Abasic site processing protein from Eubacteriales presents a chemically mixed site: a hydrophobic patch where helices meet strands, bordered by arginines, glutamates and exposed backbone. A binder has to cover the greasy surface while accommodating the polar groups around it.

The target sequence is: MCGRYYIDQEDTLSEIRQIIDAVNRRYQDSQVIKELRLGEISPGQIVPAVRLRRSEDSSVLIPELVRWGFKKPQGKGLLINARSETAAEKPTFRRPLRTARLLIPAHAFFEWRTDKRSNKKIKMKCYNPQSEMFYMAAIARQEPLSDPEDASDRVMRFVILTTQANESVQSIHDRMPLIIPGNHVRAFLEDESEAIRILSRPVDIMLSAVQVD

The starting binder is a 126-residue nanobody: EVQLVESGGGLVQPGGSLRLSCAASGRDFSSLTMAWFRQAPGQEREFVAGILGGSGRTLYADSVRGRFTNSRDNSKNTLYLQMNSLRAEDTAVYYCAAVYLILGSLVSDPKMFEYWGQGTLVTVSS

All structures and outcomes here are computed, so effects on binding are plausible predictions, not measurements. Numbering runs sequentially along each chain and follows no antibody scheme.

Initially, CDR3 lays L101 against target I19, V50, L61 and P63, and L103 against target E15, L61, Y135 and V185. Binder D109 and E114 form salt bridges with target R186 and R53, respectively. Each mutant is made from, and compared with, the best binder so far, the incumbent.

## Mutant 1: proline in CDR3

S105P ranks about level with the incumbent. Serine only grazes target G182, whereas the proline ring rests against it. The loop appears to tolerate the constraint, but the added contact brings no clear benefit, and serine stays.

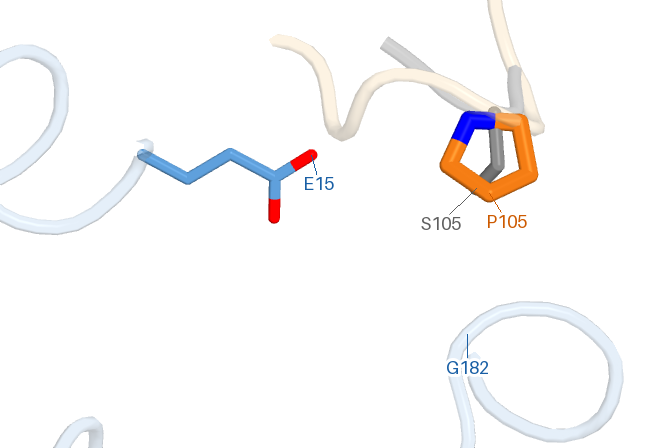
S105P beside target E15 and G182, with the old side chain gray, the new one orange and target residues blue. Throughout, dashed lines are the polar contacts of just the one model drawn; a bond that most other predictions lack is treated as absent in the text.

## Mutant 2: tryptophan and two acids

Y100D+L101W+S105E ranks worse. Aspartate gives up most of the tyrosine's packing on target R25, despite its complementary charge, and binder R27 now lies near that same arginine. W101 keeps the leucine's partners and adds target E15 and Q18, while E105 meets target G182. Lost packing and repulsion may outweigh these additions, though no single mutation can be blamed.

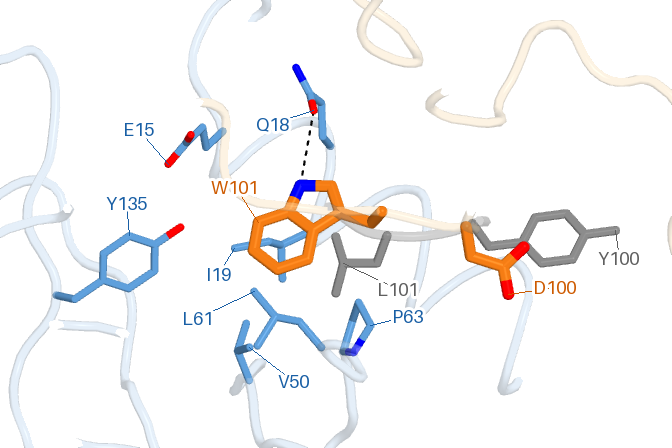
L101W and Y100D, with target E15, Q18, I19, V50, L61 and P63.

## Mutant 3: position 109

D109T leaves the ranking essentially unchanged. The salt bridge to target R186 becomes a packing contact, and binder K111 gains a bridge to target E190. One ion pair may compensate for the other; the incumbent keeps its aspartate.

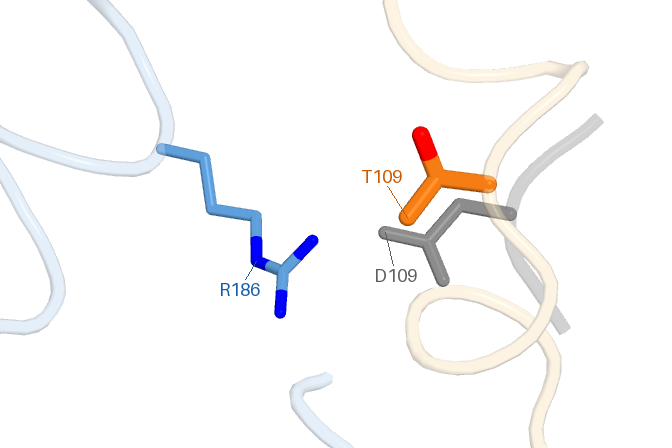
D109T next to target R186.

## Mutant 4: beta-branched side chains

L52V+L101I is far inferior by the score. Binder L52 only brushes target Q18, whereas L101 sits on the hydrophobic patch, and the mutant cannot be placed reliably. Branching near the backbone may fit poorly at 101, but that mutation is not tested alone.

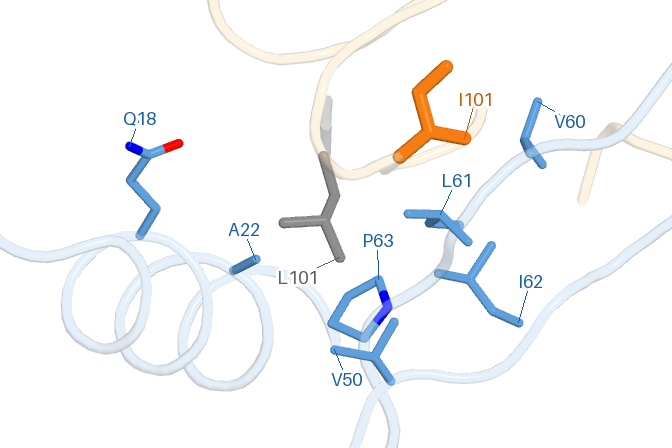
L101I among target Q18, A22, V50, L61 and P63.

## Mutant 5: lysine at 101

L101K on its own ranks far worse. The leucine's packing on target I19, V50, L61 and P63 gives way to a complex with no dependable geometry. The likely reason is the cost of stripping water from a charged amine among nonpolar side chains.

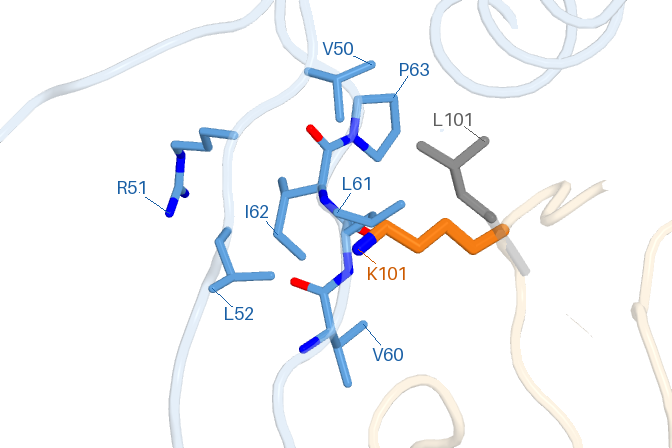
L101K laid onto the incumbent's pose, near target V50, L61, I62 and P63.

## Mutant 6: charges along CDR3

L103R+D109G+E114S also ranks far worse. It puts a charge where leucine meets target L61, Y135 and V185, and removes the acids paired with target R186 and R53. Either could hurt, and without a credible docked structure they cannot be separated.

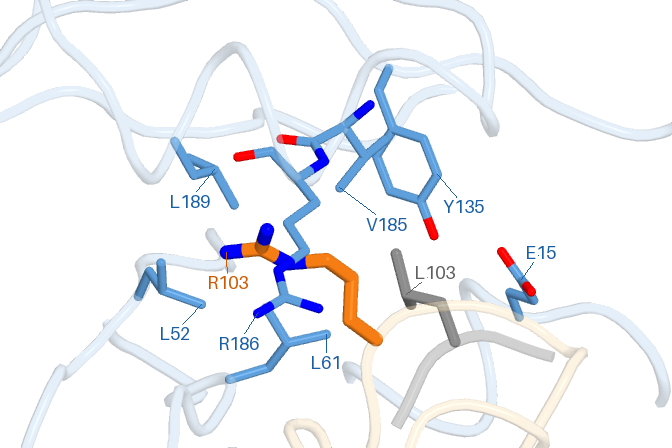
L103R superimposed on the incumbent's pose, with target E15, L61, Y135, V185 and R186.

## Mutant 7: positions 102 and 103

I102N+L103I ranks better and becomes the incumbent. Where I102 skims target Q18 and L61, N102 makes a backbone hydrogen bond to Q18, and I103 retains the leucine's partners. Binder T33 also gains a hydrogen bond to target Q18, and L106 settles on target L61. The pair seems to seat the loop more favorably, though neither mutation earns the credit alone.

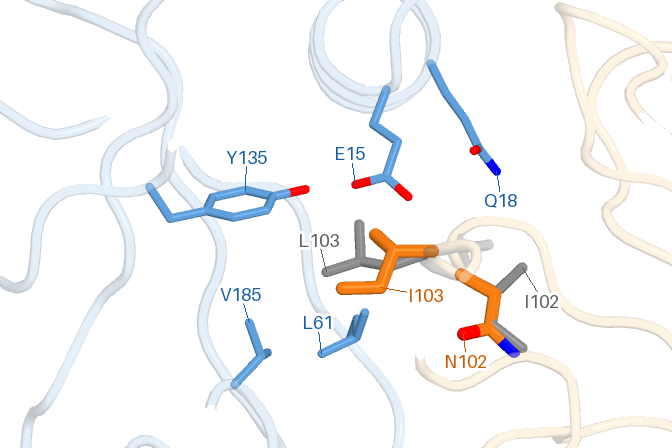
L103I and I102N with target E15, Q18, L61, Y135 and V185.

## Mutant 8: rings in two loops

By the score, D28W+N102H is inferior. Tryptophan still contacts target R25 and adds a hydrogen bond to target Q28, but forfeits the aspartate's salt bridge to R25. H102 loses the backbone bond to target Q18, while binder S105 and L106 let go of target G182 and L61. A hydrogen bond gained between binder S31 and target R25 apparently does not cover these losses.

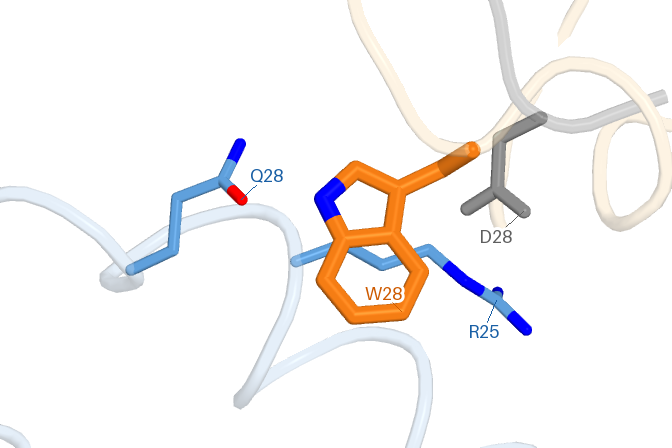
D28W beside target R25 and Q28.

## Mutant 9: CDR2 and CDR3 together

G53R+I103V+S105A ranks far worse. Arginine adds bulk where glycine lies close to target Q18, valine shortens a side chain on the hydrophobic patch, and alanine lacks the hydroxyl that bonds to the backbone of target G182. All are plausible costs, but the mutant's placement is too uncertain to choose among them.

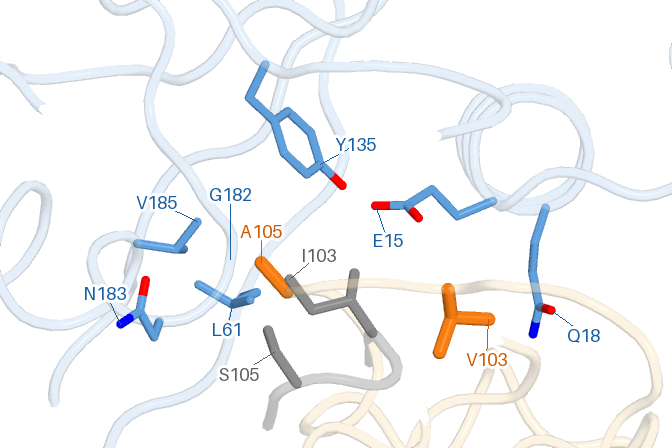
I103V and S105A with target E15, L61, Y135, G182 and V185.

## Mutant 10: positions 102 and 111

The N102I+K111S mutant ranks worse. S111 keeps the main-chain bond to target S59 and hydrogen-bonds to target R186, but loses the lysine's bridge to target E190. The restored I102 retains the backbone bond to target Q18, so that bond does not require asparagine. Although binder L101 gains target I62, T33, S105 and L106 each lose a contact, suggesting a less snug fit.

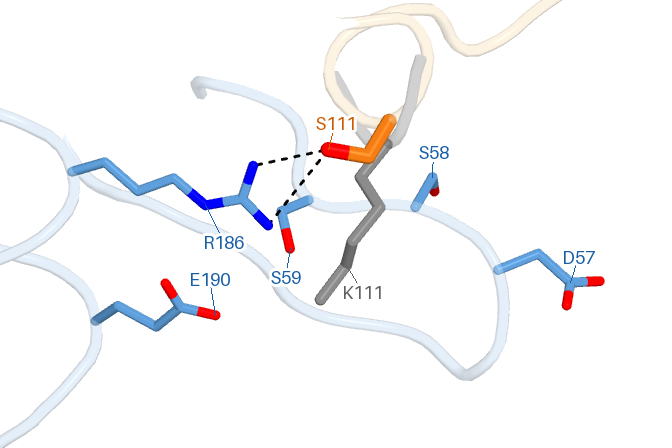
K111S near target S59, R186 and E190.

## Mutant 11: tryptophan at 103

I103W alone is far inferior by the score. The indole still reaches target L61, Y135 and V185, but no longer E15. Hydrogen bonds from binder T33 and N102 to target Q18 disappear, as does that from G104 to target E15, and binder D28 approaches the like-charged target D21. The large ring probably pushes the loop away from the helix bearing those target residues.

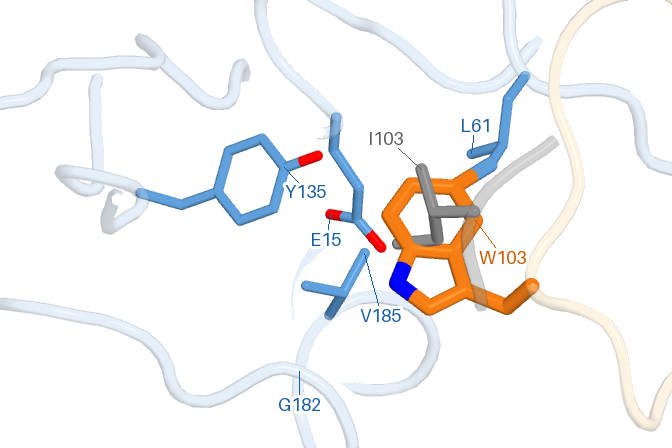
I103W amid target E15, L61, Y135, G182 and V185.

## Mutant 12: three polar substitutions

S55K+L101N+K111T ranks far worse, and no trustworthy arrangement emerges. Binder S55 has little contact to lose at target L13, whereas K111 pairs with target E190 and L101 covers the hydrophobic patch. A polar amide at 101 is the leading suspect, by analogy with L101K.

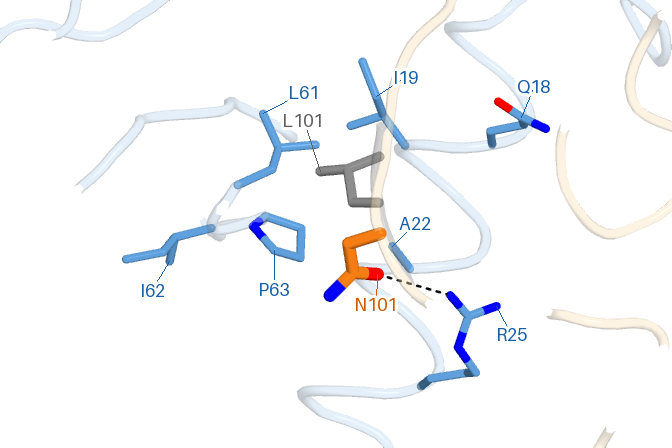
L101N with target Q18, I19, A22, L61 and P63.

## Mutant 13: moving a glycine

N102G+G104A roughly ties with the incumbent and is not kept. G102 loses the hydrogen bond to target Q18, A104 preserves the backbone bond to target E15, and binder S31 gains one to target R25. Asparagine thus looks dispensable, at least in this combination.

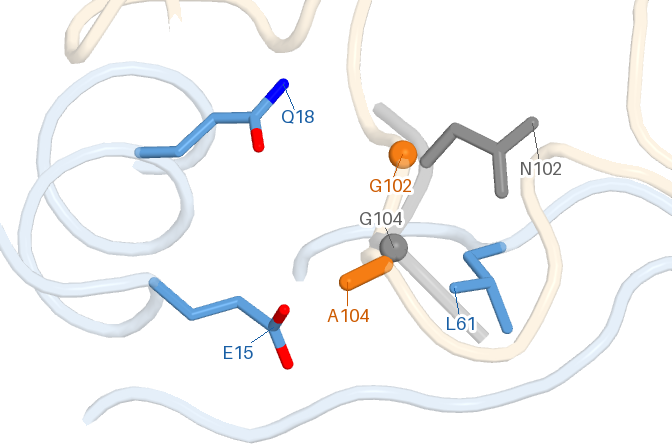
N102G and G104A beside target E15, Q18 and L61.

## Mutant 14: serine at 112

M112S is superior by the score and is carried forward. Methionine lies against target S59 and L61, while serine makes only glancing contact with target S59, V60 and R186. The contacts do not explain the gain; perhaps a small side chain lets the surrounding loop settle more easily.

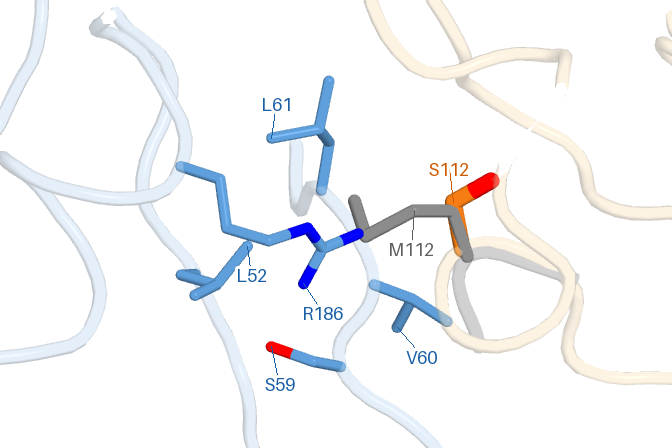
M112S near target S59, V60, L61 and R186.

## Mutant 15: redistributing positive charge

With S31K+Y100R+K111L, the design ranks far worse. Binder S31 lies near target R25, and Y100 both leans on it and bonds to it through the backbone, so cations at these positions may be repelled. L111 also cannot form the bridge to target E190. This remains inference, since the mutant has no convincing placement.

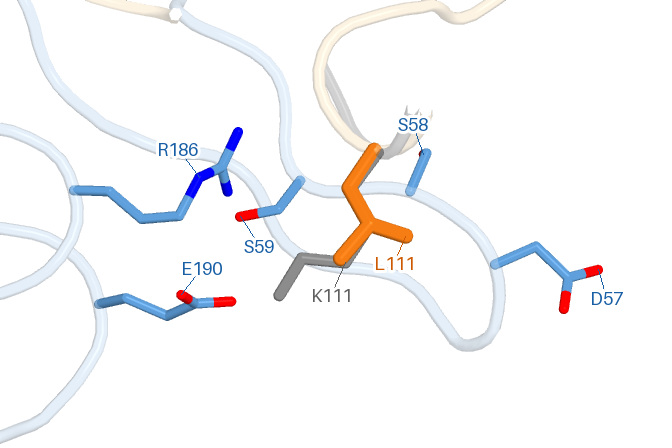
K111L laid onto the incumbent's pose, beside target S59, R186 and E190.

## Mutant 16: a methyl group in each CDR

T33S+G53A+G104A ranks better and takes over as incumbent. S33 now brushes target Q18, where threonine has no steady contact, and A53 touches Q18 as lightly as glycine does. A104 keeps the backbone bond to target E15, and binder I103 regains packing on target Y135. A subtle adjustment of loop shape is plausible, but cannot be assigned to one mutation.

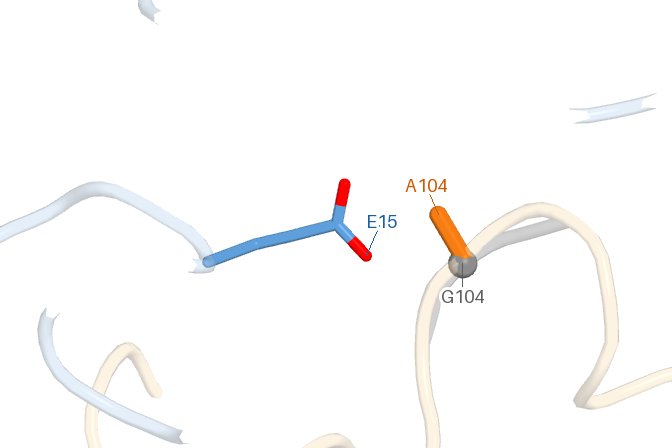
G104A next to target E15.

## Mutant 17: positions 106 and 111

L106V+K111Q makes no appreciable difference, so the incumbent stands. Valine gives up the leucine's packing on target L61 and R186. Glutamine keeps the main-chain bond to target S59, but sheds both the bridge to target E190 and the like-charge contact with R186. Those electrostatic changes may offset each other.

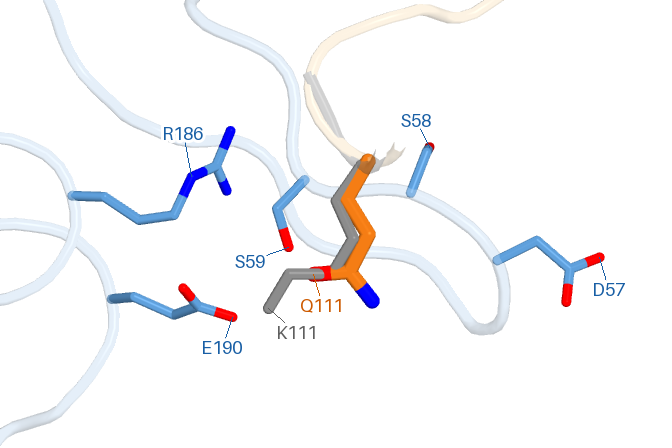
K111Q with target S59, R186 and E190.

## Mutant 18: replacing two serines

S55R+S112I proves far inferior by the score. R55 rests on target L13, which serine scarcely reaches, and I112 makes only light contacts around target S59 to L61. Binder V99 loses target V60, while K111 moves against target S58 and away from R186 and E190. Bulk at 112 may displace the loop, consistent with serine outranking methionine, although R55 could contribute.

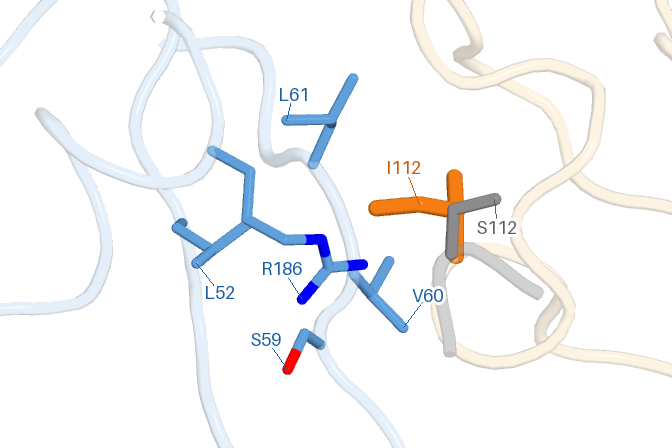
S112I among target L52, S59, V60, L61 and R186.

## What this target wants

The best design is mutant 16, which carries T33S+G53A+I102N+L103I+G104A+M112S. It ranks far better than the start, and its interface is predicted with confidence.

Its sequence is: EVQLVESGGGLVQPGGSLRLSCAASGRDFSSLSMAWFRQAPGQEREFVAGILAGSGRTLYADSVRGRFTNSRDNSKNTLYLQMNSLRAEDTAVYYCAAVYLNIASLVSDPKSFEYWGQGTLVTVSS

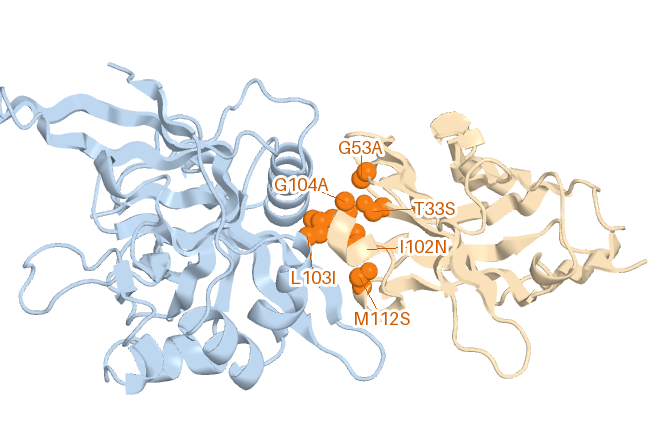
The whole final complex, with the target pale blue, the binder pale orange and side chains that differ from the start as orange spheres.

The predictions favor medium-sized aliphatic side chains at the center of CDR3: leucine at 101 on target I19, A22, V50, L61 and P63, and isoleucine or leucine at 103 on target E15, L61, Y135 and V185. Small residues suit the positions nearby, with alanine or glycine at 104 bonding through its backbone to target E15, S105 bonding to target G182, and serine preferred at 112.

At the rim of the modelled complex, binder D28 and Y100 lie against target R25, E114 pairs with target R53, and D109 and K111 pair with target R186 and E190. The charges at 109 and 111 appear negotiable, and the main-chain bond from 111 to target S59 survives with serine or glutamine.

The predictions most clearly disfavor lysine at 101 and tryptophan at 103. More tentatively, because the evidence comes from combined mutations, they argue against other replacements of L101, a charged or shorter side chain at 103, bulk at 112, and positive charge facing target R25.